User: What is the target?

Reply: It is a helix-turn-helix domain-containing protein from Bacillus, possibly just one domain of it.

User: Here are the starting sequences.

Target: MRIALKKDSVLKEMELRGWSNYDLAKRMEVSPPTVYRVFNGDRQPGNSFIAQLLKAFNSQDFCKFFIFVDVLPKGNGEEVYHESIISSE

Nanobody binder: QVQLQESGGGLVQAGGSLRLSCAASGSSFSIYLGGWYRQAPGKEREFVATITFLGITKYADSVKGRFTISRDNAKNTVYLQMNSLKPEDTAVYYCAVNLFGGGRSDYGYDYWGQGTQVTVSS

Modelled complex:
């Protein structure tokens, strides 16, 4: 299992707060490319990224912004991430 | 590189309909803010419609009730459905977007389309 960012949830929450493109990275105290690599799937969110994103939103709701995924092969050879729900949550 | 692909313009008679499309399909960057603007000959570019990521829309008074902006986030595309077209709607229509991760601005539009001509004949 891997942790993936819920991109749509992050963008929706940014809009609710009136944040611009750069506000998330600024509030996370990271460079914009660090944020964009995780959003684009070029990098998985690490422990520090997770903590900084939750702090930026002043939130303790991990499941609002992150999800556990399984990696499944597609019929054409591409990988497909399938949403998993942790029952202890 | 990010390019906006506009389509759907053309010549139509008054009372007719057109649907404009604007896709950022060559990019992994999500459209955060989408919009349509238009410019008639000899006039300044004017606001037509905008749509936020949450789907909140705003329209110029001149198009309310006739035009509908929408978006398909899975296709990274913004649409403008134009109904009950009038000769006054004749203009070059420009798609404008804010792409999360691709922009050079804190807010507002970072990329503009090349424009598509809409001509409404009487």
């Amino acid at each position: 299992m891997r942790i993936a960012l819920k991109k749509d949830s992050v963008l929706k929450e940014m809009e609710l707060r009136g944040w611009s493109n750069y506000d998330l990275a600024k509030r996370m105290e990271v460079s914009p490319p660090t944020v964009y690599r995780v959003f684009n799937g070029d990098r998985q969110p690490g422990n520090s990224f997770i903590a900084q994103l939750l702090k930026a939103f002043n939130s303790q709701d991990f499941c609002k912004f992150f999800i556990f995924v399984d990696v499944l092969p597609k019929g054409n050879g591409e990988e497909v991430y399938h949403e998993s729900i942790i029952s202890s949550e | 590189q990010v390019q906006l692909q506009e389509s759907g313009g053309g010549l139509v008679q008054a009372g007719g309909s057109l649907r404009l499309s604007c896709a950022a399909s060559g990019s992994s960057f999500s459209i955060y803010l989408g919009g349509w603007y238009r410019q008639a000959p000899g006039k300044e570019r004017e606001f037509v419609a905008t749509i936020t990521f949450l789907g909140i829309t705003k329209y110029a008074d001149s198009v309310k009730g006739r035009f509908t902006i929408s978006r398909d986030n899975a296709k990274n595309t913004v649409y403008l459905q134009m109904n009950s077209l009038k000769p006054e709607d004749t203009a070059v229509y420009y798609c404008a977007v804010n792409l999360f991760g691709g922009g050079r601005s804190d807010y507002g539009y970072d990329y503009w389309g090349q424009g598509t001509q809409v001509t409404v004949s009487s």

Where is the site?

Reply: It spans helical target residues from Lys7 to Leu16 and from Tyr22 to Asn40, plus the Trp19–Asn21 loop. Numbering runs sequentially along each chain, without an antibody scheme. All structures and binding changes here are model predictions, not measurements. Each round edits the template, the best design so far.

User: What do T52I in CDR2 and L99A with F100Y in CDR3 do?

Reply: They are predicted to weaken binding. Binder Thr52 hydrogen-bonds to target Glu15, which isoleucine's side chain cannot do, while Phe100 fills a largely hydrophobic patch and Leu99 only grazes target Asn21. The variant has no reliable placement, so the cause is uncertain.

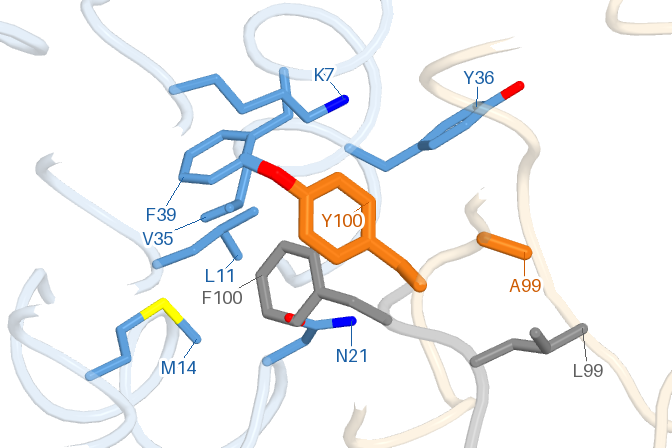
F100Y and L99A near target Leu11, Met14, Asn21 and Phe39, with old side chains gray, new ones orange and target residues blue. Here and below, any dashes link polar atoms that lie close in one sampled model; some don't hold up in repeat predictions, and the text doesn't count them.

User: And F53Y in CDR2 with L99W?

Reply: This pair is predicted to strengthen binding and becomes the template. Binder Tyr53 keeps the ring's packing on target Asp8, Leu11 and Lys12, and its hydroxyl adds a hydrogen bond to Asp8. Trp99's backbone bonds to target Asn21. The binder also shifts, bringing Phe100 against target Leu24, so neither edit earns sole credit.

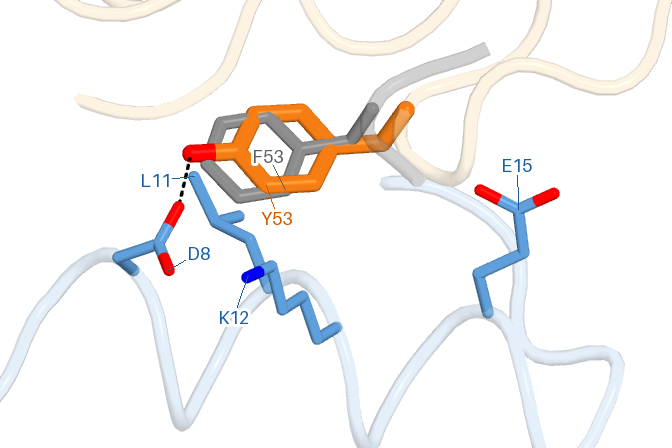
F53Y beside target Asp8, Leu11, Lys12 and Glu15.

User: What about F100Y alone?

Reply: It is strongly disfavored by the calculation. Binder Phe100 lies against target Leu11, Met14, Asn21, Leu24, Val35, Tyr36 and Phe39, whereas the variant docks unconvincingly. Burying a hydroxyl may be costly in this template.

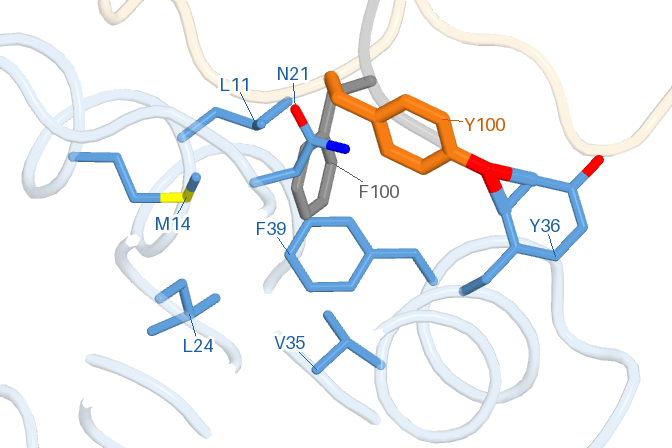
F100Y among target Leu11, Met14, Leu24, Val35 and Phe39.

User: What happens with G102L and G108F in CDR3?

Reply: The predicted effect is negative. Binder Gly102 skims target Tyr36 and Asn40, and Gly108 skims target Asn21. No dependable pose emerges; bulky replacements may crowd the loop or restrict its bending.

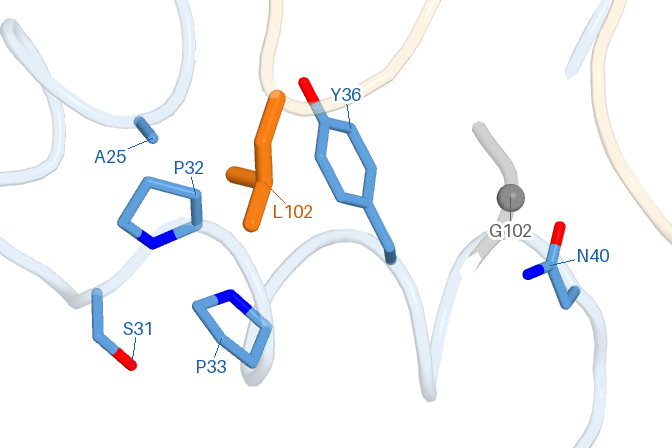
G102L overlaid on the template's pose near target Pro32, Tyr36 and Asn40.

User: How about Y32R in CDR1, with W99A and F100Y?

Reply: Together they are expected to enhance affinity, and all enter the template. Binder Arg32 retains packing on target Leu11 and Met14 and a bond to the Trp19 backbone, gives up Glu15 and Ser20, and hydrogen-bonds to Asn21. Ala99 loses the backbone bond to target Asn21, but Ser105 gains one. Tyr100 occupies the hydrophobic patch, without target Leu24 and Val35. Its different fate here suggests that its neighbors matter.

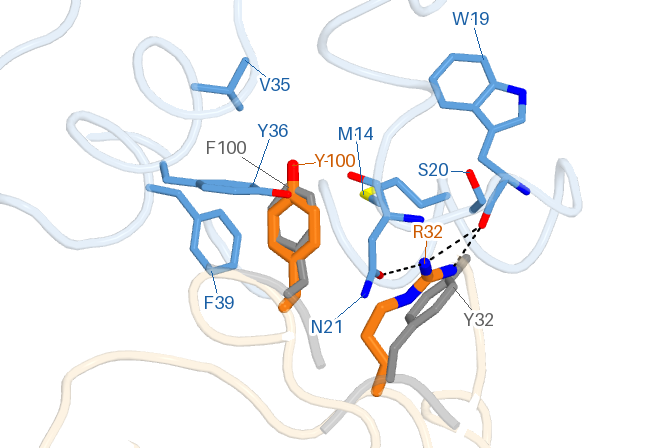
F100Y and Y32R near target Met14, Trp19, Asn21 and Phe39.

User: What does S30K do in CDR1?

Reply: It is predicted to destabilize the complex greatly, leaving no trustworthy pose. Binder Ser30 rests on target Phe39. Lysine may be too long there, or be repelled by nearby target Lys7.

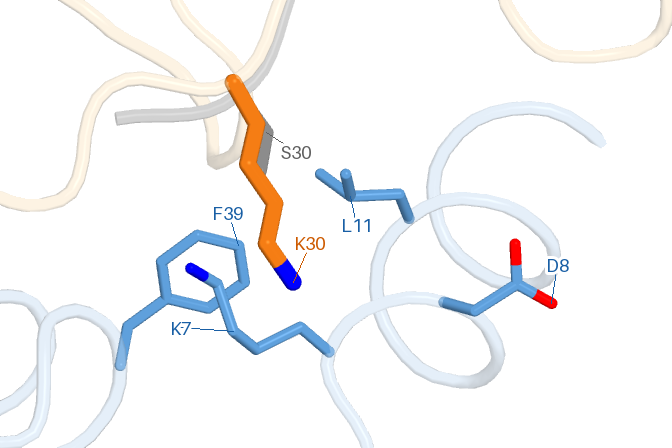
S30K overlaid on the template's pose near target Lys7 and Phe39.

User: And T52L and Y53A, with D106Q in CDR3?

Reply: They are expected to reduce affinity sharply. The binder loses the hydroxyls that bond to target Glu15 and Asp8, and Asp106 normally nestles against target Ser20 through Tyr22. With the placement uncertain, these possible costs cannot be separated.

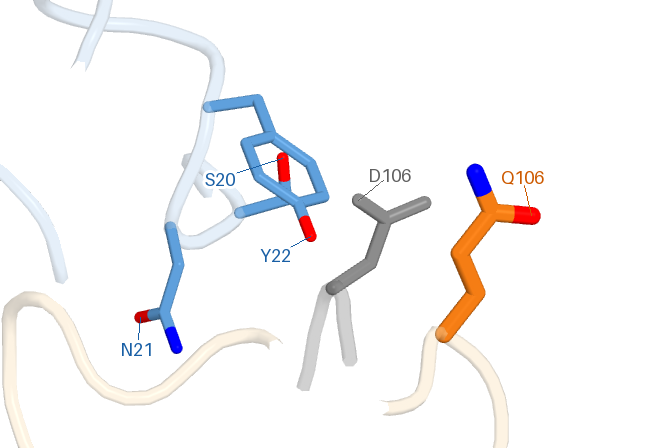
D106Q overlaid on the template's pose beside target Ser20, Asn21 and Tyr22.

User: What about Y107T in CDR3?

Reply: It is predicted to stabilize the complex greatly and is carried forward. Binder Tyr107 has no lasting target contact, and threonine merely brushes target Ser20. The gains lie elsewhere: the Ala99 and Gly101 backbones bond to target Asn21 and Asn40 respectively, and Asp106 trades packing on target Ser20 for a hydrogen bond. The smaller side chain perhaps lets CDR3 settle.

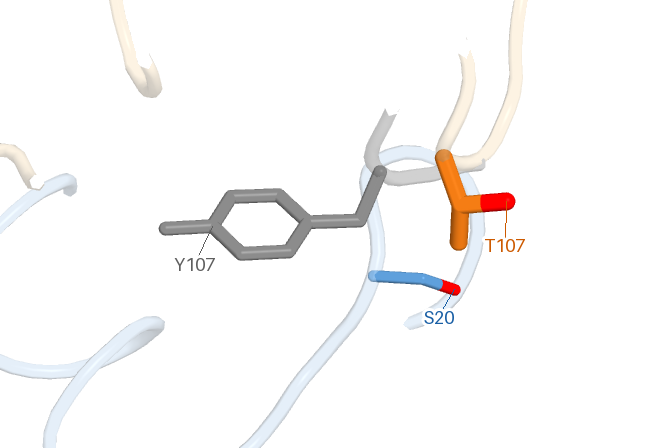
Y107T beside target Ser20.

User: What does G101Y do in that loop?

Reply: The calculation strongly disfavors it. Binder Gly101 bonds through its backbone to target Asn40, and with tyrosine no clear pose is found. That arrangement may leave little room for a side chain.

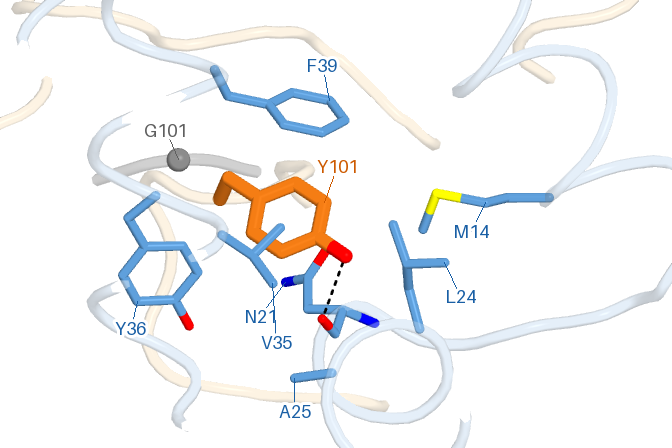
G101Y near target Met14, Asn21, Val35 and Tyr36.

User: And T52R with L54Q in CDR2?

Reply: They are predicted to weaken binding considerably, with no settled pose. Arginine could in principle pair with target Glu15, but is much longer than binder Thr52. Glutamine puts a polar group where Leu54 packs on target Lys12, Glu15 and Leu16. Either could be responsible.

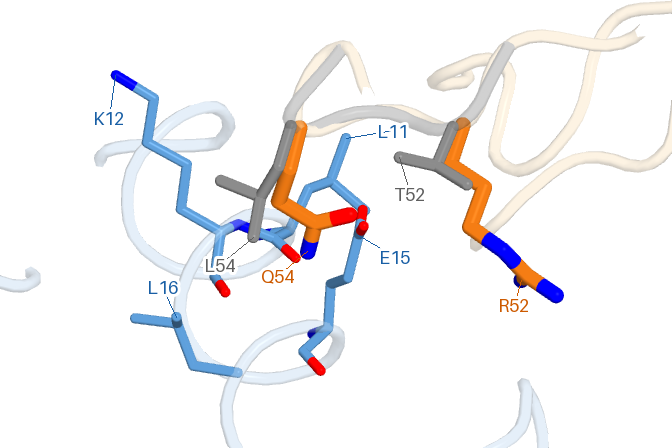
L54Q and T52R overlaid on the template's pose near target Lys12, Glu15 and Leu16.

User: How do S28L in CDR1 and G103V in CDR3 fare?

Reply: Their predicted effect is strongly negative, and the docking is unreliable. Binder Ser28 only grazes target Lys7 and Asn40, and Gly103 target Tyr36. Such light contacts do not explain the result, though loop shape might.

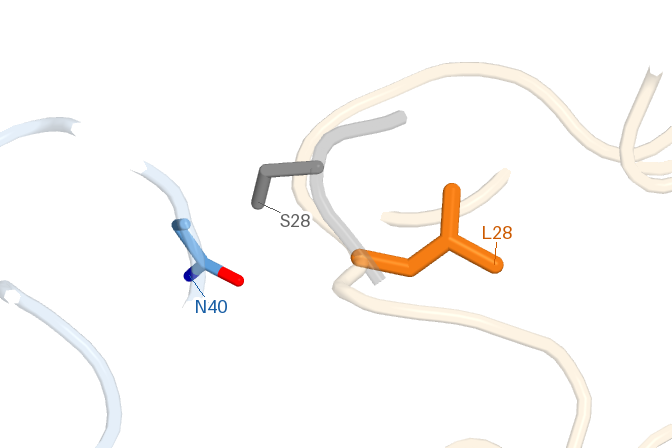
S28L overlaid on the template's pose near target Asn40.

User: What about T52V, Y53V and D106L?

Reply: A large drop in affinity is expected, with no credible placement. These hydrophobic side chains cannot replace the binder's hydrogen bonds to target Glu15, Asp8 and Ser20, respectively. Valine nearly matches threonine's shape, but the accompanying edits prevent a clean test of that hydroxyl.

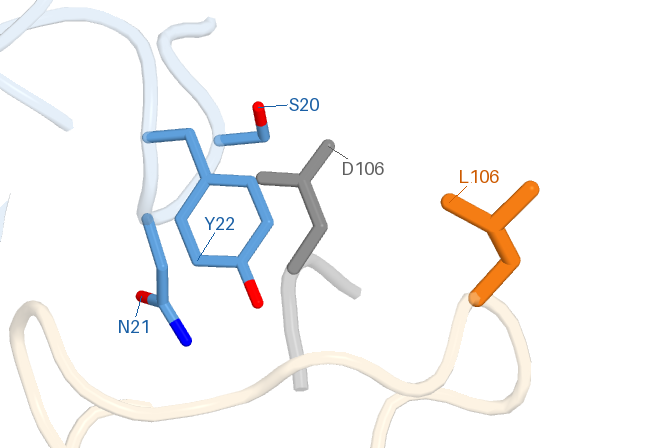
D106L overlaid on the template's pose beside target Ser20, Asn21 and Tyr22.

User: And Y53G and L54I, with N98F in CDR3?

Reply: They are predicted to destabilize the complex severely. Glycine removes the binder's ring from target Asp8, Leu11 and Lys12, isoleucine reshapes the side chain against target Leu16, and phenylalanine cannot reproduce Asn98's bond to target Asn21. The pose is too uncertain to apportion blame.

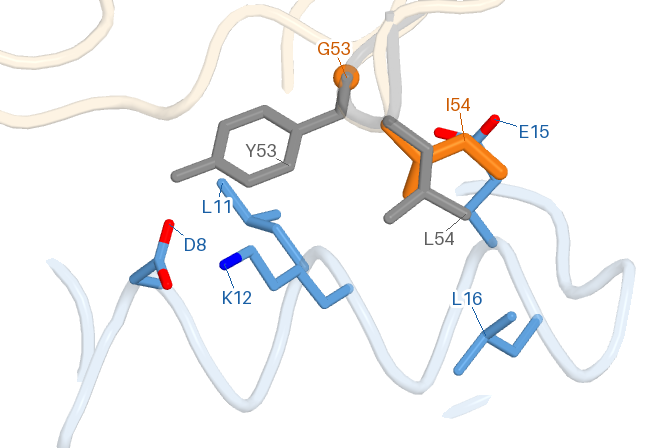
Y53G and L54I overlaid on the template's pose near target Asp8, Lys12 and Leu16.

User: What happens with L54V and the CDR3 edit S105H?

Reply: The pair is heavily disfavored by the calculation and yields no firm pose. Valine may fall short of the target surface that binder Leu54 covers, while histidine could disturb Ser105's backbone bond to target Asn21.

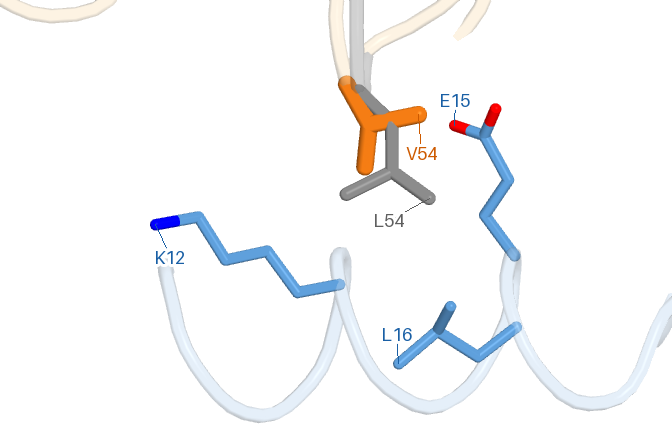
L54V overlaid on the template's pose near target Lys12, Glu15 and Leu16.

User: How about L54I and I56V in CDR2, with N98R?

Reply: Binding is predicted to weaken greatly, with the placement unresolved. Binder Ile56 hardly reaches target Glu15, so altered packing at position 54 or the loss of Asn98's bond to target Asn21 seems a likelier cause.

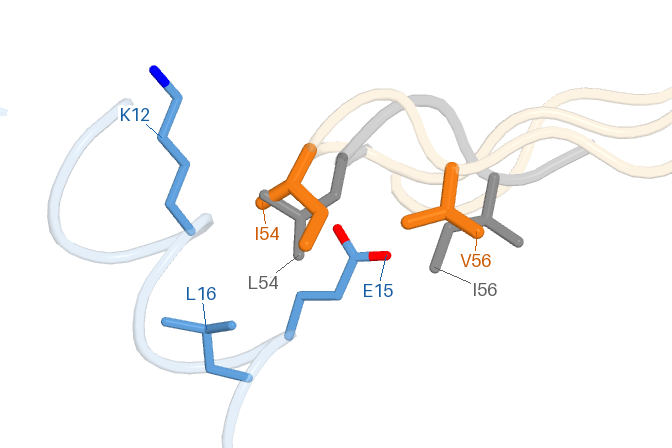
L54I and I56V near target Lys12, Glu15 and Leu16.

User: And S30E, with Y100F and R104K in CDR3?

Reply: The predicted effect is strongly negative. Binder Glu30 leaves target Phe39 for a salt bridge with Lys7 and packing on Leu11, and Phe100 regains target Val35. However, Lys104 lacks arginine's backbone bond to target Tyr22, and Asp106 loses a backbone bond to target Asn21. These losses may outweigh the gains.

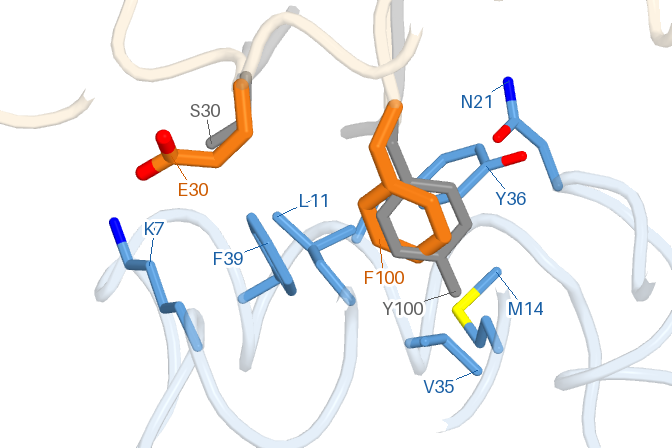
Y100F and S30E near target Lys7, Leu11, Val35 and Phe39.

User: What does G101M do?

Reply: It is expected to reduce affinity markedly. Binder Met101 packs on target Met14, Asn21, Val35, Tyr36 and Phe39, and its backbone bond moves from Asn40 to Asn21. Meanwhile, Ser30 loses target Phe39, and Arg32 loses target Leu11 and Met14. The added bulk seems to displace CDR1.

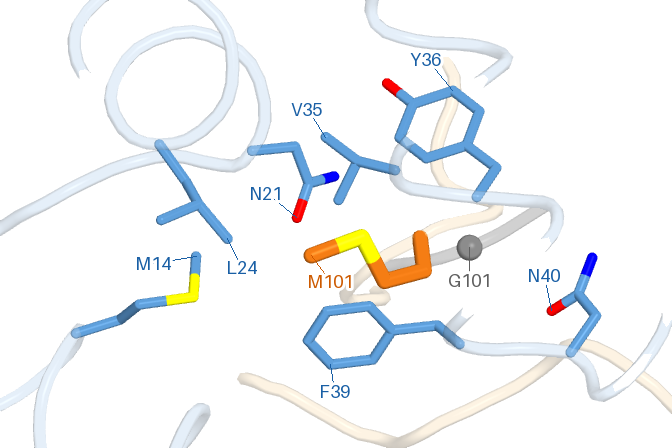
G101M among target Met14, Asn21, Val35, Phe39 and Asn40.

User: And Y53F with I56P?

Reply: They are predicted to destabilize the complex substantially, and no convincing pose results. Phenylalanine removes the binder's hydrogen bond to target Asp8. Earlier templates dock with Phe53, however, so proline's constraint on the CDR2 backbone may also contribute.

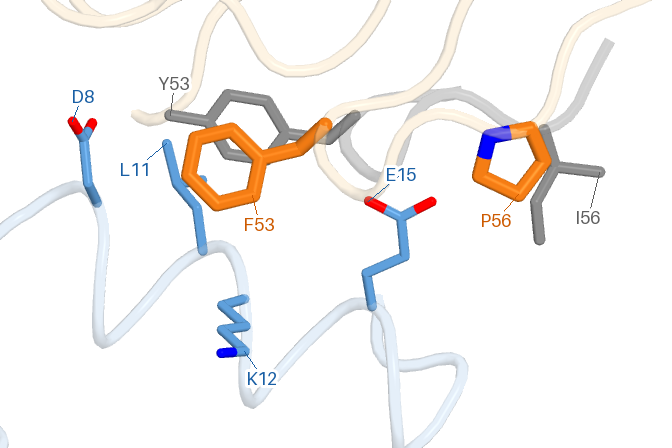
Y53F and I56P near target Asp8, Leu11, Lys12 and Glu15.

User: Which design comes out best overall?

Reply: The template carrying Y32R, F53Y, L99A, F100Y and Y107T. Its interface is confidently modelled, and it is predicted to bind far more strongly than the starting nanobody.

Final sequence: QVQLQESGGGLVQAGGSLRLSCAASGSSFSIRLGGWYRQAPGKEREFVATITYLGITKYADSVKGRFTISRDNAKNTVYLQMNSLKPEDTAVYYCAVNAYGGGRSDTGYDYWGQGTQVTVSS

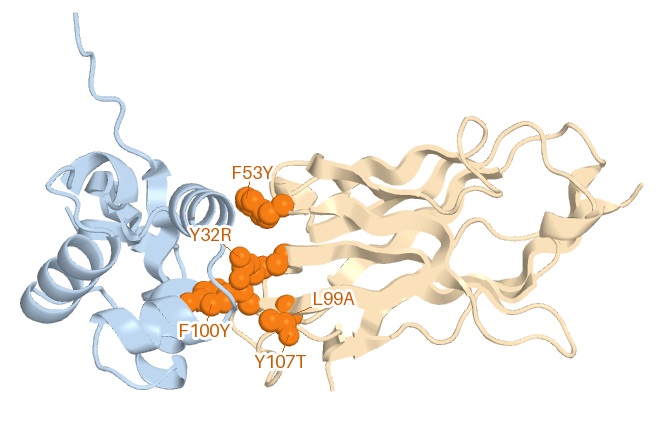
The final complex, with the target pale blue, the binder pale orange and side chains that differ from the start as orange spheres.

User: What does this target want from a binder?

Reply: The predictions favor hydrophobic packing bordered by hydrogen bonds. In CDR2, Thr52 and Tyr53 offer hydroxyls to target Glu15 and Asp8, while Leu54 covers target Lys12 and Leu16. An aromatic ring at binder position 100 fills the patch around target Leu11, Met14 and Phe39, with tyrosine favored only alongside Arg32 and Ala99. Binder Arg32, Asn98 and Asp106 supply polar side chains to the target's Trp19–Tyr22 stretch, supported by CDR3 backbone bonds.

Single edits give the clearest guidance, favoring small Ser30 over lysine, Gly101 over bulky residues, and compact Thr107 over tyrosine. Combined edits more tentatively argue against enlarging the other CDR3 glycines, replacing Leu54, or removing the polar groups at 52, 53, 98 and 106. Extra packing or a new salt bridge is not favored when it comes with losses elsewhere in this network.